# Substitutions in a minibinder against a DUF4868 protein

The target was a DUF4868 domain-containing protein from Methylocystis: MHFIIDIDSGDTISGWLAPDNPSSVPLFIVSIPGREDIELRANVLREGIRDLGLHATGECGFAISTDLIPDLPNIRDLEIVEAATRLPIYRRFQADLDVARKIFLFDCSVIPQRRIVNEIKNRFSLAYMNSERNGLETTVAIIANPYNQSIFISGRSVLMRYNDLLKEKGYVRAALLREPHEELAERLYFFNFLVREGDAESFAQYTTGARNLLEFARDLPFNDVKALTSAFRASTEQQRRELMSPMTKVFGCDVDEPPKHANVSKALDSLADFEVVGTRERFALFKDLLAGAVGVNILGDEEPVVFQSVKTLASNLAKIGIVNDLLADDLALYSFAEDAINEGLTNPEGMMQREI

The starting design was an 81-residue minibinder: MSVNLAKFIDKFGSEVFYYYLLLFDAGEEKYKDDEEKGEKVKKKFLKKLKEAVDSDDAKEKFEEIKDEILEALDLEEEEVF

In silico complex, binder last:
Amino acid sequence: MHFIIDIDSGDTISGWLAPDNPSSVPLFIVSIPGREDIELRANVLREGIRDLGLHATGECGFAISTDLIPDLPNIRDLEIVEAATRLPIYRRFQADLDVARKIFLFDCSVIPQRRIVNEIKNRFSLAYMNSERNGLETTVAIIANPYNQSIFISGRSVLMRYNDLLKEKGYVRAALLREPHEELAERLYFFNFLVREGDAESFAQYTTGARNLLEFARDLPFNDVKALTSAFRASTEQQRRELMSPMTKVFGCDVDEPPKHANVSKALDSLADFEVVGTRERFALFKDLLAGAVGVNILGDEEPVVFQSVKTLASNLAKIGIVNDLLADDLALYSFAEDAINEGLTNPEGMMQREI
Amino acid sequence: MSVNLAKFIDKFGSEVFYYYLLLFDAGEEKYKDDEEKGEKVKKKFLKKLKEAVDSDDAKEKFEEIKDEILEALDLEEEEVF
């Protein structure tokens, strides 16, 4: 979908939204704490949006005024969402609560760290998790939102699609890397659970770009190295493409491009241009680096959960040659990134140059 | 017995997933010779988690359920996390 907020003058909020179905008239929900939600059908003709071919009729604009909400200028916390998707498109900035920064955190983790996310979410006007679930147009609209100065985005979206726009719009770009065997182990555990116990909503939310992995994970014998080896050897080409080097895919590949060794160099070049690069294994350092780039600690005292069964499976996976072949690019990427981080810690001048 | 994990993660944090994993993997190993008892333990705690997610004091109730799961499985938190 495409959307823009034109203005919030205090007395008036106006904008437009073109849904994925360009013939549908969008519905908006206006939420104010302590009040009933207000449903608003798009009622402002946007001839320019019609003429650009983004909407069939141009009936995609809205305006909220004191006619609808008499005390609109006095409302501190107001949110507007698109009704069909529940996607937030606007929230009023609260200067005493919200961080006036725009951040994109690239994290390949499939299990959301929800306590950390809730800590961040309370510090920003708008927060968008699982960014890889959104299409190109929706992600561009979120990133380019001209009226929100307080935005947090996280996920495993392909960097190459959005990096130039993120730089243009002044985003803090942060990367949270993970030891590749532990990343794969956690991903396999999570997909095994989802296949056995998850509902349709959980599948839709957490399995973007990984549907062949759900079948692969279904019956994995996590505690049997020989049986794991056999399972990986029997994997299909499509399953292997989804297993291989997800961090190299995010940082070094185009959409649908399988990772190759040359993509490791591209990923490292991209990460060298980031404001923050850290690892799950040294999360306290990542928190400090992020606080330095943002100007405030947005992560609080929260830490990622460490699960010993994931570490045990990671140790078993590390013994399997075909697994190490599948992760070869991520192992190289992670090793170079870890060396650069350690170099910064042992050489304070290098660390400051890297942060700049 | 489908679980809305997204709702539980929103309410309890990602830790709830790891306690589900304990119930299904460690619990199955502990009760491998008595599958009926293993299923009863699993259903008991899933029911408690489902009831807690809708309560006003969901976070406090989850902390109690975590301790009960660990006790039922004869595990210490540092053995798992």

The site combined an aromatic patch, the target's Tyr189, Phe190 and Phe193, with loops carrying Ile111, Pro112, Val305 and Phe307. Around these lay charged target residues, including Arg114, Arg115, Glu186 and Arg196. The binder met this surface mainly with its first two helices and both ends of its chain.

All structures and binding outcomes here were computed, not measured. Each variant was built on the best design so far, which I call the working design, and compared with it.

Variant 1 changed Ala6 to Met and Phe8 to Tyr in the binder's first helix. Ala6 had touched the target's Tyr206 and made a backbone hydrogen bond to Ser202, while Phe8 had no steady partner. In summary, the prediction was a large improvement, and both substitutions were kept. Met6 rested against the target's Pro112 and Phe203, and Tyr8 still made no steady contact. Extra hydrophobic packing may have helped, but neither substitution was tested alone.

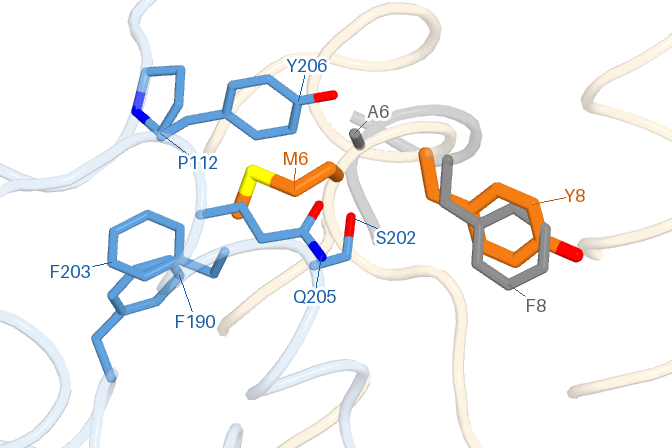
Ala6 to Met and Phe8 to Tyr, with old side chains gray, new ones orange, and target residues including Pro112, Ser202 and Phe203 blue. Dashes in these pictures mark polar contacts in a single prediction; the text counts only contacts that most of the models share.

Variant 2 changed Tyr18 to Ala in the second helix. The tyrosine had hydrogen-bonded to the target's Glu186 and leaned on Val305 and Phe307. As I read the prediction, this was a large loss for binding. The binder could no longer be placed reliably, probably because a methyl group replaced neither the ring's packing nor the hydroxyl's bond.

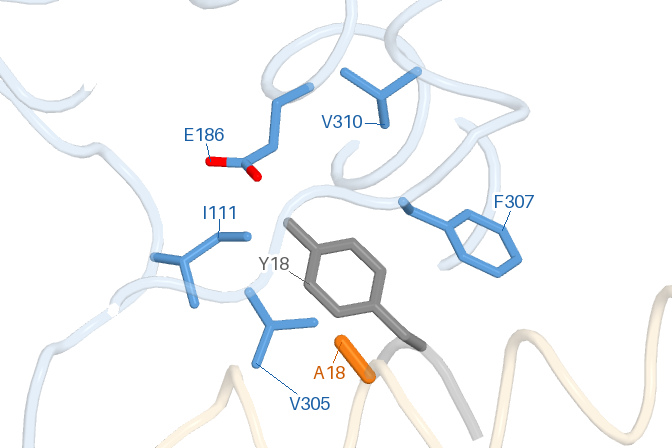
Tyr18 to Ala, overlaid on the working design's pose, with target Glu186, Val305 and Phe307.

Variant 3 changed Phe12 to Trp in the first helix and Asp25 to Ser in the second. Phe12 had no lasting target contact, whereas Asp25 had formed a salt bridge with the target's Arg196. The computed effect was strongly unfavorable for binding. The binder shifted, with Trp12 grazing the target's Arg114 and Ser25 hydrogen-bonding to its Ser309. That neutral bond may have been a poor exchange for a charge pair, though the tryptophan could also have been responsible.

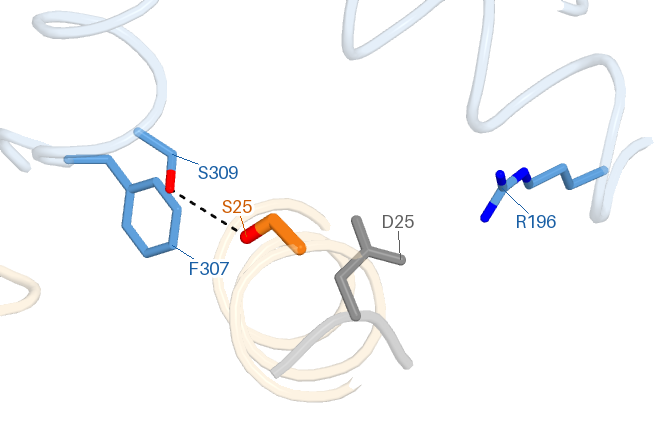
Asp25 to Ser, with target Arg196, Phe307 and Ser309.

Variant 4 changed Val80 to Ile in the binder's tail, where the valine had shared a backbone hydrogen bond with the target's Gln308. The call here was that predicted binding went sharply down. No dependable arrangement emerged. The contacts did not explain this, since isoleucine offered the same backbone groups.

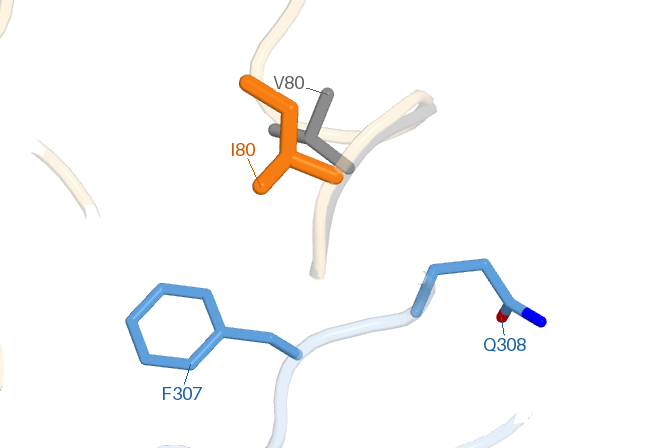
Val80 to Ile, with target Phe307 and Gln308.

Variant 5 changed Tyr18 to Met and, in the fourth helix, Lys59 to His. Tyr18 had engaged the target's Glu186, Val305 and Phe307, while Lys59 had only brushed its Glu119. Versus the working design, this variant was predicted to bind far worse, and its placement was uncertain. Methionine was hydrophobic but lacked the ring and hydroxyl, a plausible cause that could not be separated from the histidine.

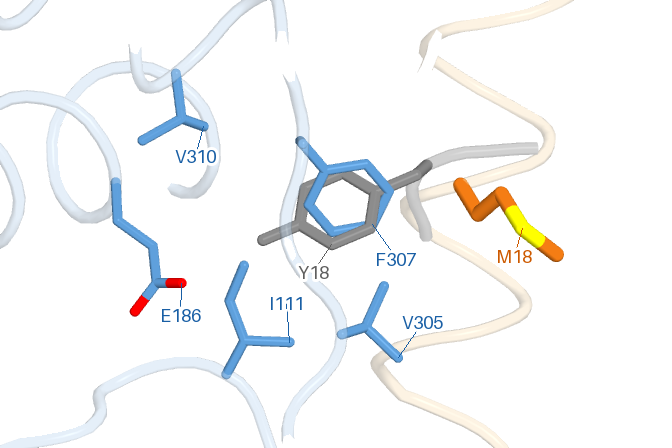
Tyr18 to Met, with target Glu186, Val305 and Phe307.

Variant 6 changed Tyr20 to Leu, at a second-helix position that lay against the target's Phe193. According to the structural model, binding increased, and Leu20 joined the working design. Leucine kept that contact, and the binder's Val3 now reached Phe193 too. The binder's Lys66 also no longer sat near the target's like-charged Arg115. A smaller nonpolar side chain may have let the binder settle more comfortably.

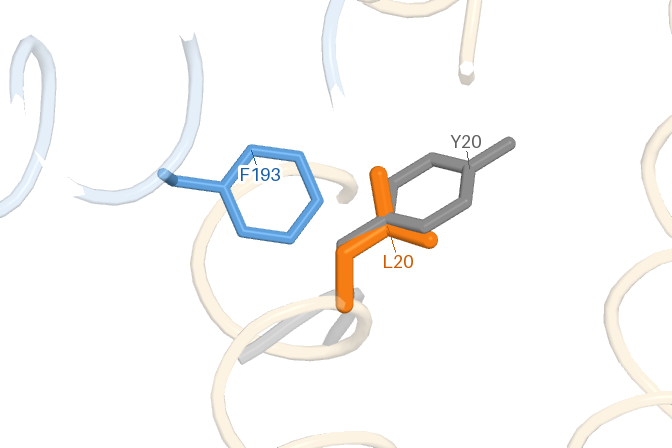
Tyr20 to Leu, with target Phe193.

Variant 7 changed Phe81 to Glu at the binder's C-terminus, where the ring had lain against the target's Val305 and Phe307. The prediction amounted to a major setback. No bound position could be trusted, likely because a carboxylate was costly to strip of water beside those nonpolar residues.

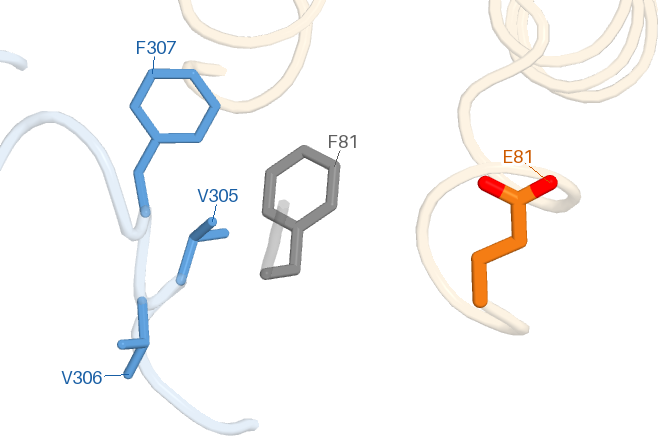
Phe81 to Glu, overlaid on the working design's pose, with target Val305, Val306 and Phe307.

Variant 8 changed Glu15 to Tyr and Tyr18 to Ala in the second helix. Glu15 had paired with the target's Arg115 and touched Val305, and Tyr18 had met its Glu186, Val305 and Phe307. The way I saw it, this was a heavy loss for modelled binding. The binding geometry was unresolved. Ala18 alone had already done similar damage, so the effect of Tyr15 remained unknown.

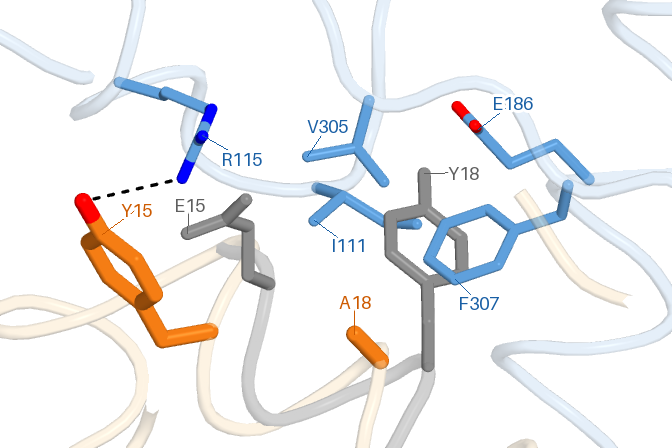
Glu15 to Tyr and Tyr18 to Ala, with target Arg115, Glu186, Val305 and Phe307.

Variant 9 changed Phe17 to Pro and Asp25 to Asn, again in the second helix. Phe17 had nestled among the target's Ile111, Tyr189, Phe190 and Phe193, and Asp25 had paired with its Arg196. The predicted effect on binding was highly unfavorable. Pro17 only skimmed Phe190, and Asn25 found no steady partner. Lost packing, lost charge and proline's tendency to disrupt helices could all have contributed.

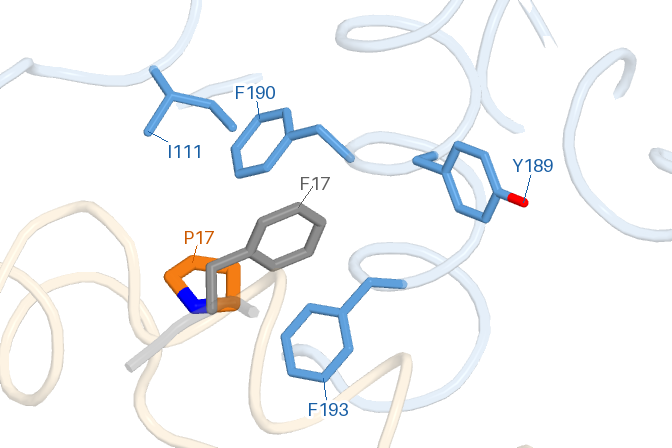
Phe17 to Pro, with target Ile111, Tyr189, Phe190 and Phe193.

Variant 10 changed Met6 to Arg and Tyr18 to Met. Met6 had contacted the target's Pro112 and Phe203, and Tyr18 its Glu186, Val305 and Phe307. This time the call was a steep fall in expected binding, with no reliable placement. A charge among nonpolar neighbors may have compounded the removal of the tyrosine.

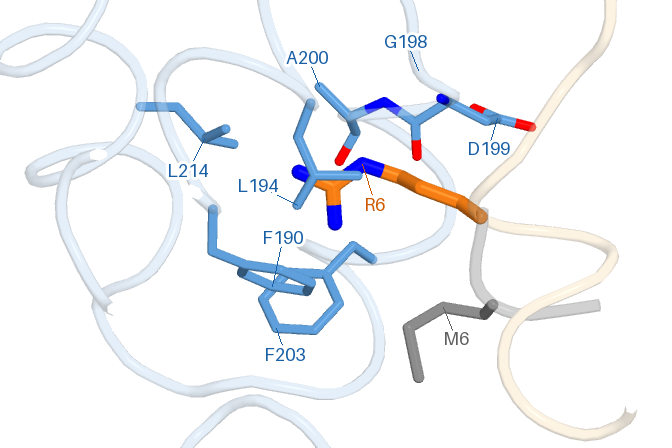
Met6 to Arg, overlaid on the working design's pose, with target Phe190, Leu194 and Phe203.

Variant 11 changed Ser14 to Leu and Asp25 to Asn. Ser14, early in the second helix, had touched the target's Gln113, and Asp25 had bridged to its Arg196. Against the working design, the pair was modelled to bind much worse. The complex was too uncertain to read contacts from, but crowding by leucine and the missing salt bridge were both possible causes.

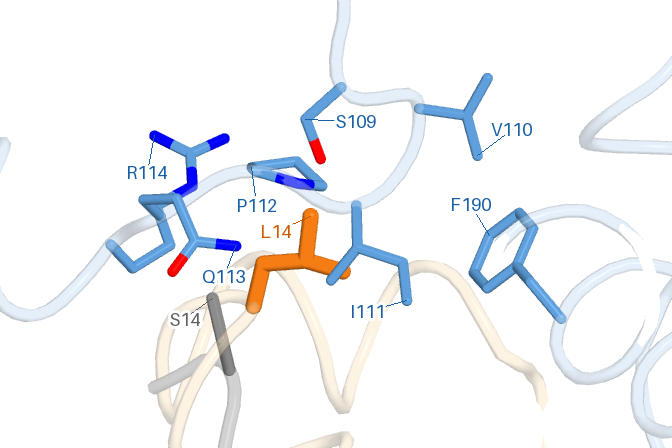
Ser14 to Leu, overlaid on the working design's pose, with target Ile111, Pro112, Gln113 and Arg114.

Variant 12 changed Ser2 to Lys in the opening loop and Met6 to Ala. Ser2 had just grazed the target's Glu197, Gly198 and Asp199, while Met6 had met its Pro112 and Phe203. The structural model indicated increased binding, and both substitutions were carried forward. Lys2 lay along that acidic stretch and hydrogen-bonded to the backbone of the target's Arg196, while Ala6 regained its backbone bond to Ser202. Complementary charge may have helped, though the credit could not be divided. Methionine evidently was not essential in this setting.

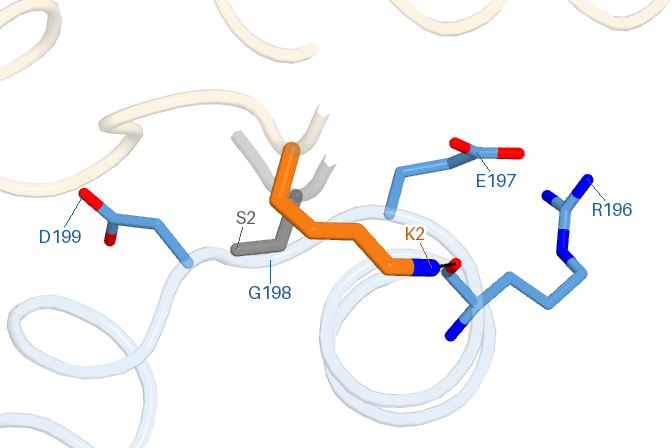
Ser2 to Lys, with target Arg196, Glu197, Gly198 and Asp199.

Variant 13 changed Gly13 to Phe, between the first two helices, and Asp25 to Tyr. Gly13 had scarcely reached the target's Arg114, and Asp25 had paired with its Arg196. In sum, the computed result was a large setback. Yet Phe13 contacted the target's Ile111, Pro112 and Phe190, while Tyr25 met Tyr189 and Phe193 and hydrogen-bonded to Asn192 and the Phe193 backbone. The binder's Leu5, Ile9 and Phe17 each lost some packing, suggesting that the new rings displaced better interactions.

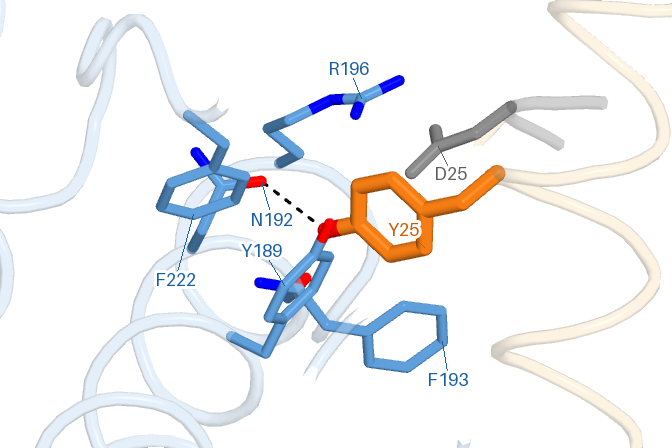
Asp25 to Tyr, with target Tyr189, Asn192, Phe193 and Arg196.

Variant 14 changed Asp10 to Val in the first helix, where aspartate had formed a salt bridge with the target's Arg114. To my eye, the prediction showed a large loss for binding. Valine made only glancing contact with the arginine. With nothing else substituted, the missing charge pair was the likeliest reason.

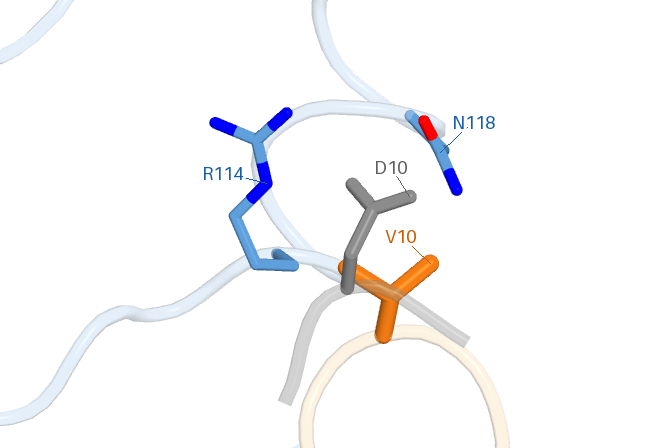
Asp10 to Val, with target Arg114 and Asn118.

Variant 15 changed Asp25 to Gln and, in the tail, Glu79 to Tyr. Asp25 had bridged to the target's Arg196, and Glu79 had lightly touched its Gln308. The modelled effect was very unfavorable for binding. Gln25 rested on the target's Tyr189 instead, and Tyr79 remained peripheral. I suspected the lost salt bridge, although position 79 had lost a charge too.

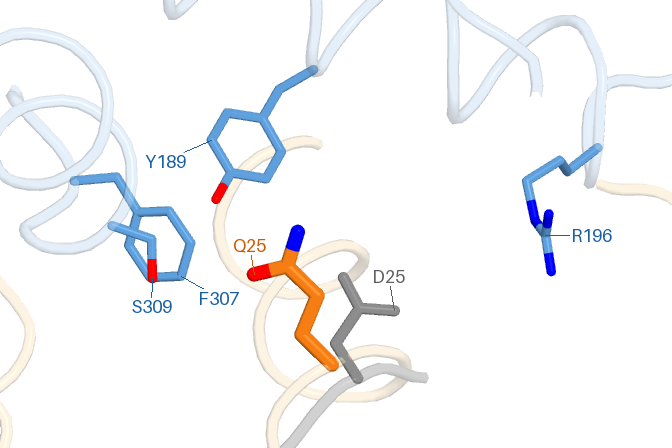
Asp25 to Gln, with target Tyr189 and Arg196.

Variant 16 changed Lys2 to Arg and, in the first helix, Ile9 to Tyr. Lys2 had followed the target from Arg196 to Asp199, and Ile9 had pressed against its Pro112 and Arg114. The call was that predicted binding dropped steeply, leaving no credible placement. Since arginine kept the charge, tyrosine's bulk was a reasonable suspect, but neither was isolated.

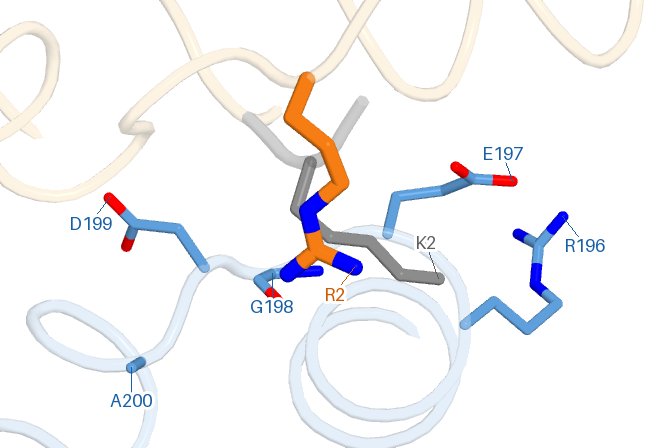
Lys2 to Arg, overlaid on the working design's pose, with target Arg196, Glu197, Gly198 and Asp199.

The best design overall was variant 12: MKVNLAKYIDKFGSEVFYYLLLLFDAGEEKYKDDEEKGEKVKKKFLKKLKEAVDSDDAKEKFEEIKDEILEALDLEEEEVF

It differed from the start by Ser2 to Lys, Phe8 to Tyr and Tyr20 to Leu. It was predicted to bind far better than the start, with a confidently modelled interface.

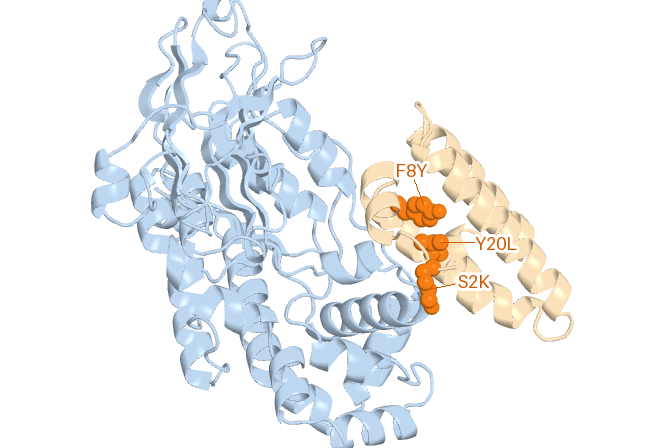
The final complex, with the target pale blue, the binder pale orange, and side chains that differ from the start as orange spheres.

So what did this target want? The predictions favored a hydrophobic center, with the binder's Leu5, Phe17, Leu20, Leu21 and Phe24 gathered around the target's Phe193. Against the target's Val305 and Phe307 they favored aromatic rings, Phe81 and Tyr18, the latter also hydrogen-bonding to the target's Glu186.

At the rim they favored complementary charges: binder Asp10, Glu15 and Asp25 facing target Arg114, Arg115 and Arg196, respectively, and Lys2 beside the target's Glu197 and Asp199. Of these, only Asp10 was tested alone. Backbone hydrogen bonds from the binder's Val3 and Val80 held both ends.

The predictions argued against trimming the interface rings at binder positions 17 and 18, placing an acid at 81, neutralizing the salt bridges, or even enlarging Val80 to Ile. Bulkier residues at 9, 12, 13 and 14 also looked risky, although each came with a second substitution.